Our target was an ArsR/SmtB family transcription factor, a metalloregulator from Actinomycetota. The site was a largely helical, hydrophobic surface, with a few charged residues and some loops alongside.

The target sequence: MEPGMLDRESAALYAGWFKALADPTRVQLVTLLANRGRPMSVGEIVAASGVGQSTVSHHLKALAEVRFVLSEQDGTTRWYRINELCVSRFPSAADVVMGRQVPAPPDCAPDECPDEEDRSQP

The starting design, a 90-residue minibinder: SRRLRLRLFALQVQLFALFFQLLDPKSDPRRLYAAAERVLDEMDAILDEMARENANGPEEERREIADMRELNEFRRRQIRRAYEARRAAQ

The predicted pose of the binder on its target:
């Protein structure tokens, strides 16, 4: 299997994403953010989802911990958006789990996908 | 276009969630399969729109869109296989 087998680092990244999506509310919040296509404040997400603020904040934090969404503080407002590197990588991860042959290992290891590496911090 | 790619991504997340629900033996496989087919159809519609936007665009982009359509056909087959496996386990 070694040719075509998913490397351990990619498997860990994908498992984190799948675990984060193992909640109906988090799936709804991710699709809301993706369909909006721009950052949303917690207040906007609460208004659009009908889910209480503490619950929305809890779920967004969980999604941010695995870098599925990104957060930024601007003044007193915290903004969330889809991590767009995940937009290209998650479908491949999902397809592999659905039985697709594994392509060459992805180059977006944990250190290449997230804002955690301060890419937005010049 | 970025808007269409984000919409496609949202549908891909939904499809993946439906796929995993279909694997749950306590779930209703017929409802989940019907929902997954609707999502796949919406994904095909977005791919059609992307193809129209790129009809006179670079050949690389047209080829990429065709590759995405082949992947969507793969996803449709895997959803059907998962559904059929649920039906066979009954």
């Amino acid at each position: 299997m070694e040719p075509g087998m998913l490397d351990r680092e990619s498997a860990a990244l994908y498992a984190g994403w799948f675990k984060a999506l193992a909640d109906p509310t988090r799936v709804q919040l991710v699709t809301l953010l993706a369909n909006r296509g721009r950052p949303m404040s917690v207040g906007e997400i609460v208004a659009a989802s009908g889910v209480g603020q503490s619950t929305v904040s809890h779920h967004l934090k969980a999604l941010a911990e695995v870098r599925f969404v990104l957060s930024e503080q601007d003044g007193t407002t915290r903004w969330y958006r889809i991590n767009e590197l995940c937009v290209s990588r998650f479908p491949s991860a999902a397809d592999v789990v659905m039985g697709r042959q594994v392509p060459a290992p992805p180059d977006c290891a944990p250190d290449e996908c997230p804002d955690e590496e301060d890419r937005s911090q010049p | 276009s970025r808007r269409l790619r984000l919409r496609l991504f949202a549908l891909q997340v939904q499809l993946f969630a439906l796929f995993f629900q279909l694997l749950d033996p306590k779930s209703d496989p017929r409802r989940l399969y019907a929902a997954a087919e609707r999502v796949l159809d919406e994904m095909d519609a977005i791919l059609d729109e992307m193809a129209r936007e790129n009809a006179n665009g670079p050949e690389e982009e047209r080829r990429e869109i065709a590759d995405m359509r082949e992947l969507n056909e793969f996803r449709r087959r895997q959803i059907r296989r998962a559904y059929e496996a649920r039906r066979a386990a009954q």

The binder's first helix lay along target residues such as Val30, Ile82, Val87 and Phe90, while its third helix met the target's stretch from Asp95 to Arg100. At each step, a script made one or more replacements in the working design, the best binder up to that point. All the structures and effects on binding were computed rather than measured, and they may be mistaken.

## Step 1: Positions 2, 74 and 78

We began with p.Arg2His + p.Phe74Trp + p.Gln78Trp, which was predicted to be strongly deleterious. The binder's Arg2 had formed a salt bridge with target Glu84, while its Phe74 and Gln78 both touched target Met98. The variant could not be placed reliably. A lost charge or crowding by the tryptophans might have been responsible, but we could not separate them.

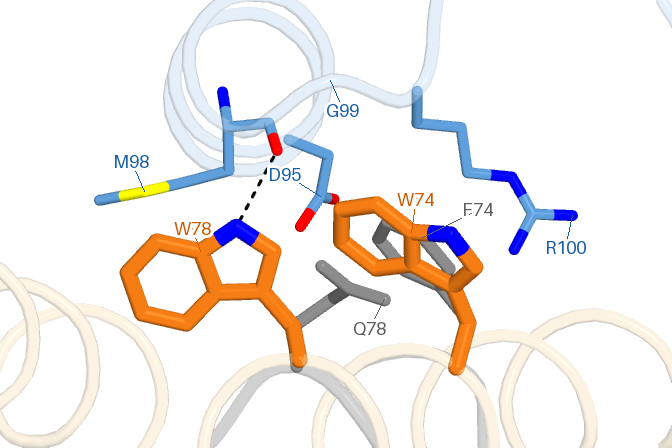
Here are p.Phe74Trp + p.Gln78Trp near target Asp95, Met98, Gly99 and Arg100, with old side chains gray, new ones orange and target residues blue. The close-ups each come from a single predicted structure, whose polar contacts are dashed; the text goes by what most predictions agree on, which may be fewer bonds.

## Step 2: Positions 12, 39 and 42

Next came p.Gln12Asp + p.Val39Thr + p.Glu42Gln, predicted to be deleterious. The binder's Gln12 had rested against target Pro91, whereas its Val39 and Glu42, in the second helix, had no lasting contact with the target. No dependable complex emerged, so the cause could have lain at the interface or within the binder's own fold.

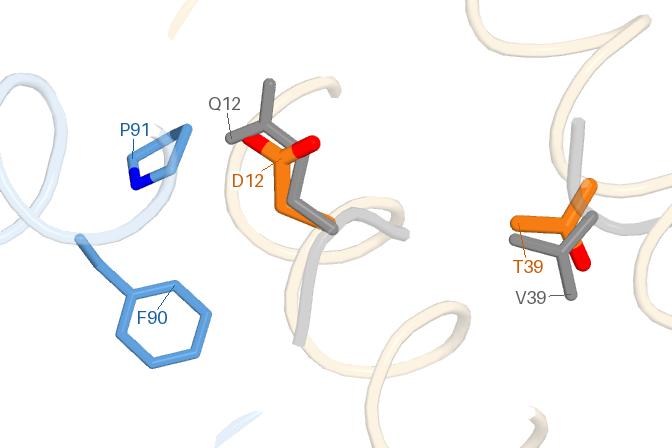
The replacements p.Gln12Asp + p.Val39Thr appear with target Phe90 and Pro91.

## Step 3: Glutamate at 9

On its own, p.Phe9Glu was predicted to be severely deleterious. Phe9, in the binder's first helix, had nestled among target Ala34, Phe68, Ile82, Cys86, Val87 and Phe90. Burying a carboxylate in such nonpolar surroundings is costly, which probably explained why the variant had no convincing fit.

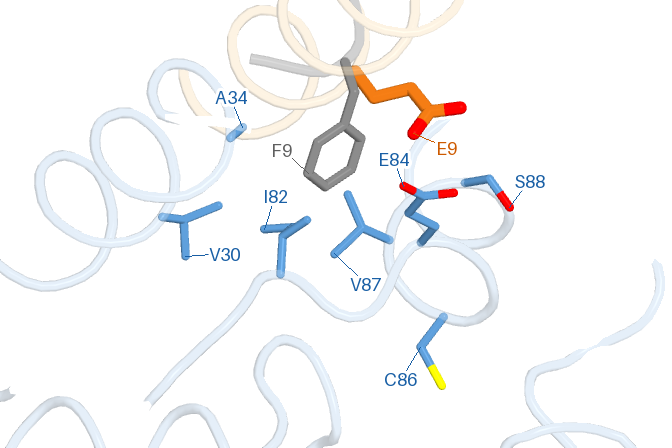
Target residues around p.Phe9Glu include Ala34, Ile82, Cys86 and Val87.

## Step 4: Leucine at 19

The prediction for p.Phe19Leu was strongly deleterious too. The binder's Phe19 had leaned on target Met98, and with leucine the binding arrangement became uncertain. Aromatic rings pair well with methionine, so a smaller aliphatic side chain may have lacked the necessary reach or flat face.

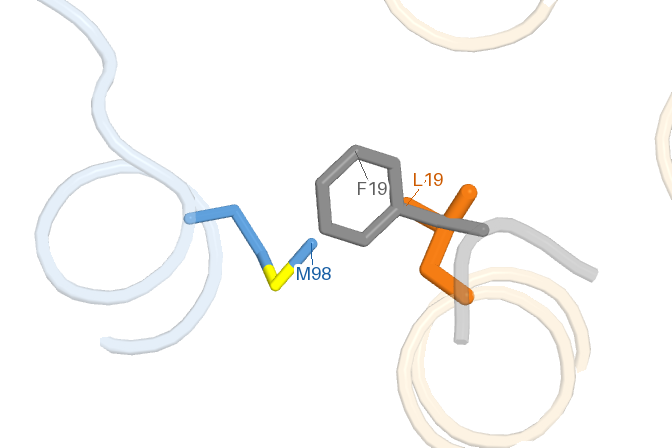
We see p.Phe19Leu beside target Met98.

## Step 5: Lysine at 24

The charge reversal p.Asp24Lys was predicted to be neutral. In this binder loop, neither aspartate nor lysine kept hold of the target. Elsewhere, binder Phe16 lost its contact with target Val97, at no evident cost. The starting sequence remained the working design.

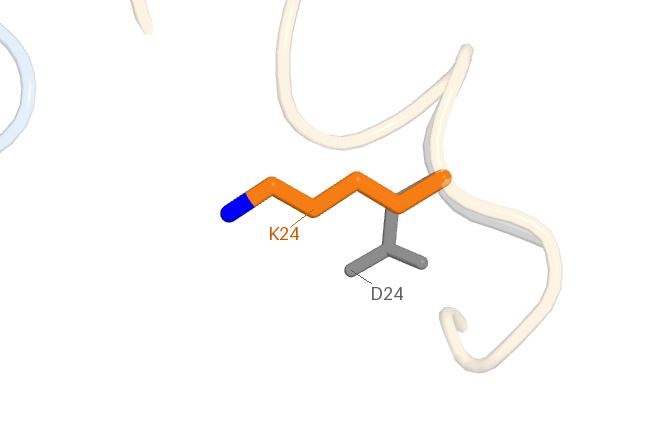
This view shows p.Asp24Lys, with no target residue close enough to draw.

## Step 6: Histidine at 9

With p.Phe9His, the predicted effect was highly deleterious. Histidine offered a ring to the target pocket around Ile82, Val87 and Phe90, but a smaller and more polar one than phenylalanine, and no trustworthy placement resulted. A ring alone was apparently not enough.

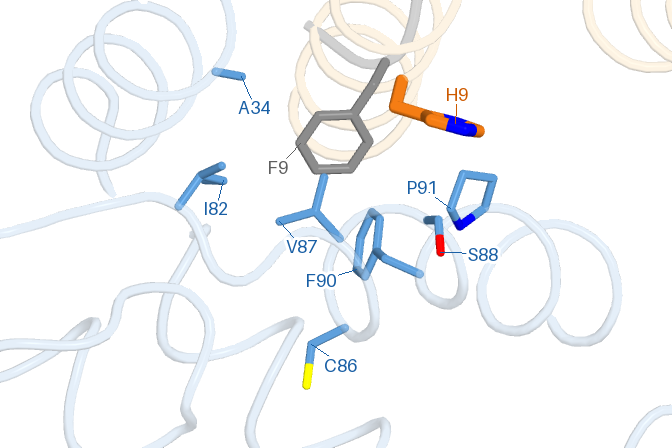
Here p.Phe9His is drawn among target residues including Ile82, Val87 and Phe90.

## Step 7: Glutamine at 2

The replacement p.Arg2Gln was predicted to be deleterious. At the start of the binder's first helix, Arg2 had paired with target Glu84 and hydrogen-bonded to the backbone of target Gly37. Glutamine can donate hydrogen bonds, but it is shorter and uncharged, so the poorly defined complex may have reflected a missing salt bridge.

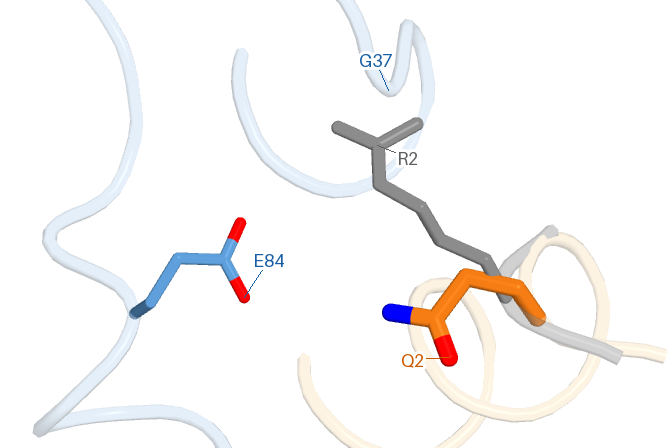
Target Gly37 and Glu84 accompany p.Arg2Gln.

## Step 8: Positions 12, 19 and 71

Together, p.Gln12Glu + p.Phe19Trp + p.Leu71Asp were predicted to be beneficial, and all three entered the working design. Binder Glu12 kept the contact with target Pro91. Binder Trp19 reached target Val97 as well as Met98, although the neighboring binder residue Phe20 let go of Val97.

In the binder's third helix, Leu71 had simply rested against target Arg100. Asp71 formed a salt bridge with it, while also coming near the like charge of target Asp95. The broader ring and the new ion pair were both plausible gains, but no replacement here was tested alone.

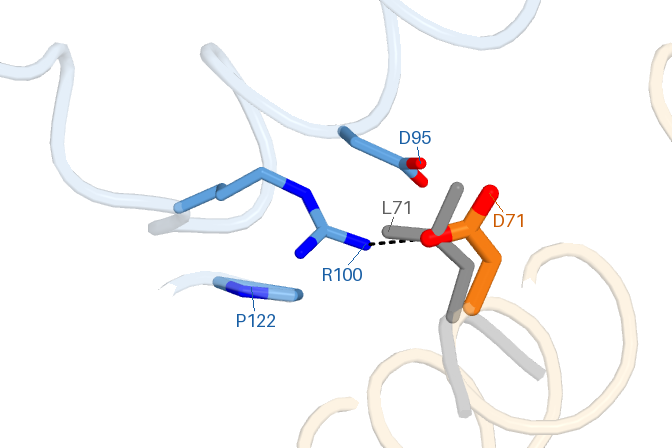
The close-up shows p.Leu71Asp with target Asp95, Arg100 and Pro122.

## Step 9: Positions 12, 74 and 75

A strongly deleterious effect was predicted for p.Glu12Tyr + p.Phe74Met + p.Arg75Glu. Binder Glu12 had touched target Pro91, binder Phe74 had covered target Asp95 and Met98 through Arg100, and binder Arg75 had formed a salt bridge with Asp95. The new complex was unresolved. Turning that attraction into repulsion was one likely cause, though the other replacements could have contributed.

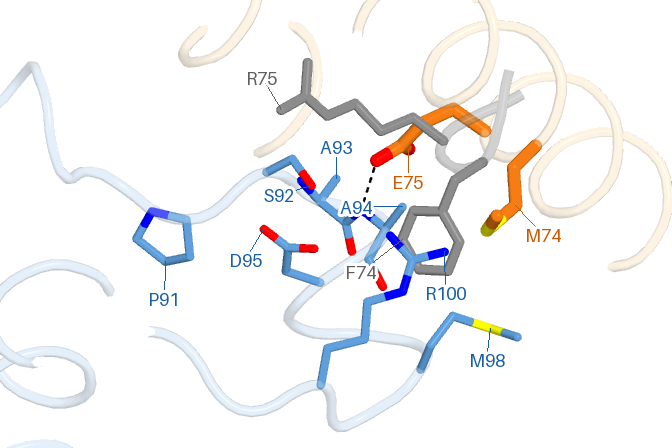
Here p.Phe74Met + p.Arg75Glu appear near target Asp95, Met98 and Arg100.

## Step 10: Isoleucine at 6

An exchange of isomers, p.Leu6Ile, was predicted to be deleterious. Binder Leu6 had touched target Gly37. Isoleucine met target Ala34 instead, and binder Arg2 lost its hydrogen bond to the Gly37 backbone. Branching closer to the main chain may have shifted this end of the helix.

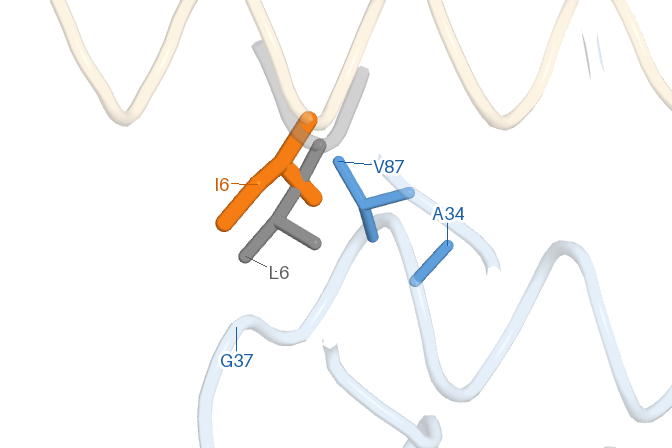
Target Ala34, Gly37 and Val87 are drawn around p.Leu6Ile.

## Step 11: Glycine at 13

Then came p.Val13Gly, predicted to be severely deleterious. Midway along the binder's first helix, Val13 had fitted against target Leu21, Val30 and Phe90. Glycine removed that nonpolar side chain and also tends to destabilize helices. Either effect could have accounted for the lack of a settled binding mode.

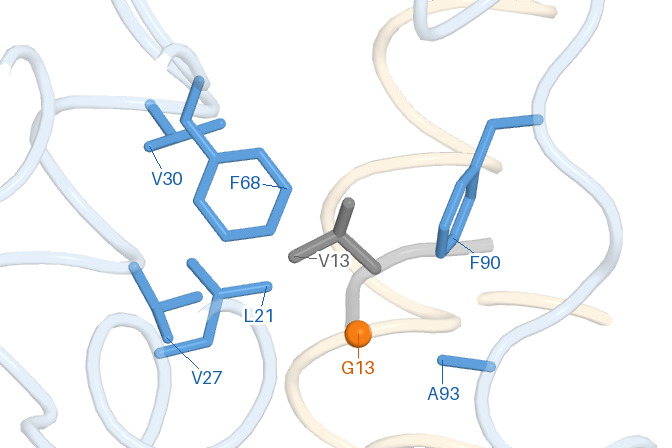
We see p.Val13Gly with target residues including Leu21, Val30 and Phe90.

## Step 12: Methionine at 6

The replacement p.Leu6Met was predicted to be beneficial and joined the working design. Where leucine had touched target Gly37, methionine reached target Ala34, Ile82 and Val87, and binder Arg2 kept its hydrogen bond. A flexible, unbranched chain seemed able to enter a hydrophobic patch that neither leucine nor isoleucine had fully reached.

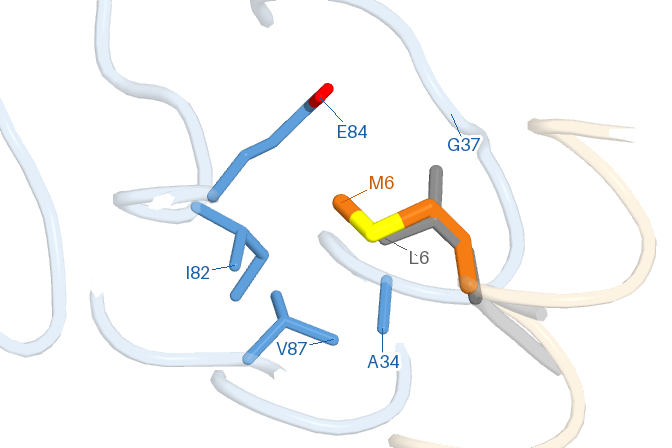
This is p.Leu6Met beside target Ala34, Gly37, Ile82, Glu84 and Val87.

## Step 13: Leucine at 9

For p.Phe9Leu, the prediction was deleterious. Leucine kept target Val87 but traded Phe68, Ile82 and Phe90 for Ser88 and Pro91. The binder's Phe16 and Trp19 also lost target Val97. Unlike glutamate and histidine in the earlier background, leucine still gave a defined complex, suggesting that it had suitable chemistry but filled the pocket less well than phenylalanine.

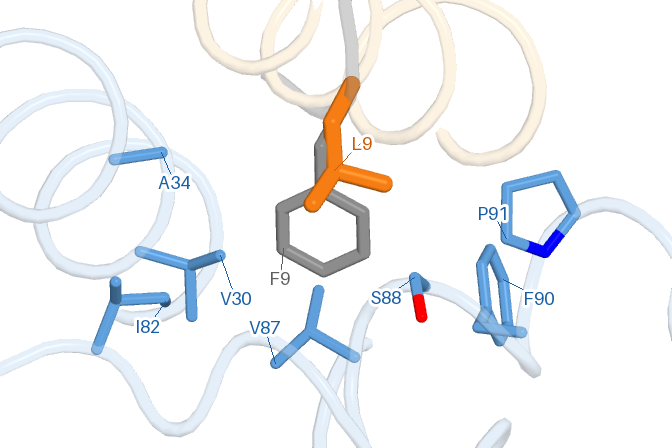
Around p.Phe9Leu are target residues including Ile82, Val87, Ser88, Phe90 and Pro91.

## Step 14: Histidine at 75

The single replacement p.Arg75His was predicted to be strongly deleterious. Binder Arg75 had lain against target Asp95 in a salt bridge, and without it the binder's position was doubtful. Histidine is shorter and mostly uncharged at neutral pH. As in step 9, the result was consistent with a need for a long, positive side chain here.

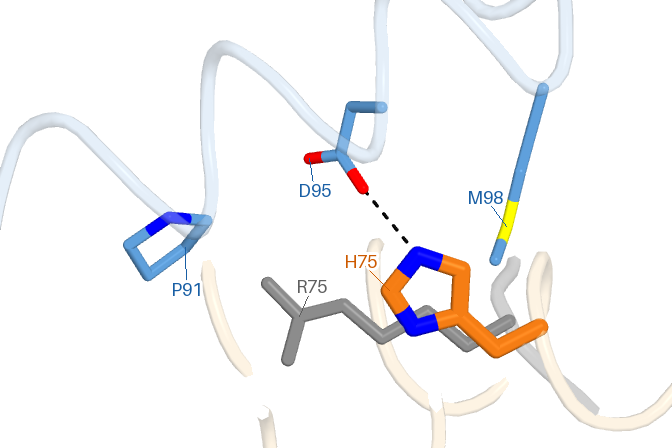
Target Pro91, Asp95 and Met98 are shown with p.Arg75His.

## Step 15: Glutamine at 10

A highly deleterious outcome was predicted for p.Ala10Gln. The methyl group of binder Ala10 had sat against target Thr31, and glutamine yielded no credible complex. There was probably too little room between the helices for a longer, polar side chain.

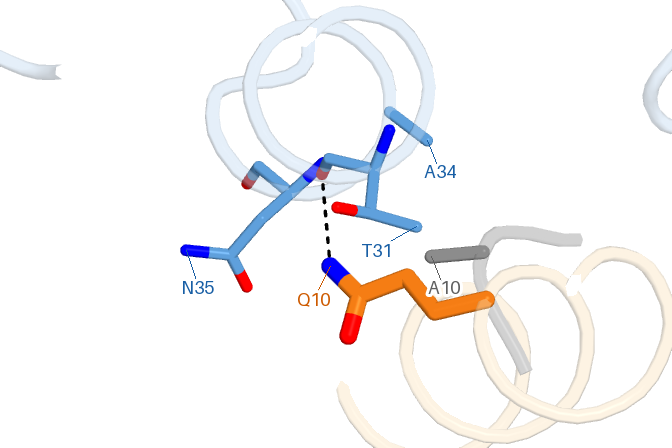
Here p.Ala10Gln appears next to target Thr31, Ala34 and Asn35.

## Step 16: Lysine at 24 again

Tried in the updated working design, p.Asp24Lys was predicted to be beneficial and was kept. Once more, neither residue in this binder loop made a persistent contact with the target, so contacts did not explain the gain. Since the same replacement had been neutral in step 5, its effect may have depended on the intervening changes, or on variability in the predictions.

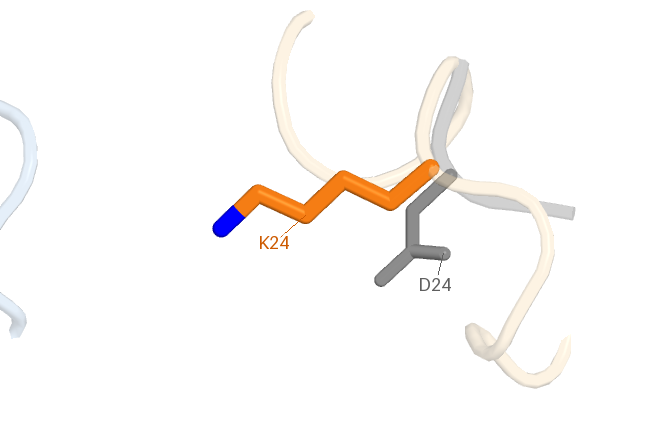
The replacement p.Asp24Lys is shown without target residues, as none is near enough.

## Step 17: Positions 9, 19 and 74

The combination p.Phe9Trp + p.Trp19Val + p.Phe74Glu was predicted to be severely deleterious, and gave no reliable arrangement. Tryptophan may have overfilled the pocket that held binder Phe9. Valine removed the ring that had covered target Val97 and Met98, and glutamate put a negative charge where binder Phe74 had touched target Asp95. Any of these could have mattered.

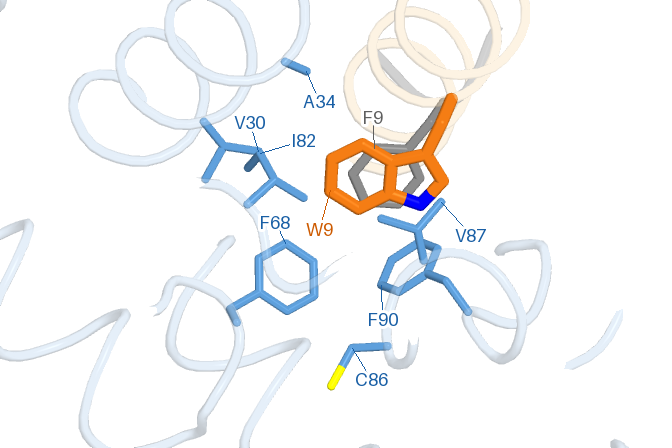
This view shows p.Phe9Trp among target residues including Phe68, Ile82, Val87 and Phe90.

## The resulting design

The best design overall came from step 16. It carried p.Leu6Met + p.Gln12Glu + p.Phe19Trp + p.Asp24Lys + p.Leu71Asp, a set predicted to be strongly beneficial relative to the start.

Its sequence: SRRLRMRLFALEVQLFALWFQLLKPKSDPRRLYAAAERVLDEMDAILDEMARENANGPEEERREIADMREDNEFRRRQIRRAYEARRAAQ

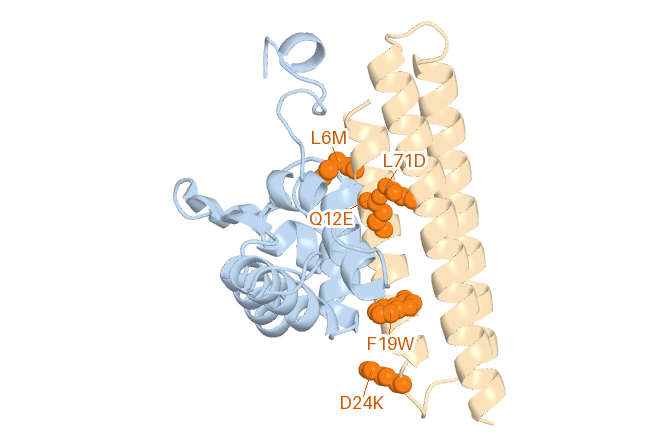
The whole complex shows the target in pale blue and the binder in pale orange, with side chains that differ from the start as orange spheres.

So what did this target want from a binder? The predictions favored a closely fitted hydrophobic face on the binder's first helix: flexible methionine at 6, phenylalanine at 9, small alanine at 10, valine at 13 and a large aromatic at 19. Binder Phe16 and Phe74 also carried the modelled interface, although the former was never replaced and the latter never alone.

Around that face, the predictions favored arginines at binder positions 2 and 75, opposite target Glu84 and Asp95. The binder's Glu12, Trp19 and Asp71 were supported only as a group, and its Lys24 only in the later background. The changes they disfavored were polar or smaller residues at 9, isoleucine at 6, added bulk at 10, glycine at 13, loss of the ring at 19, and giving up either of those arginines.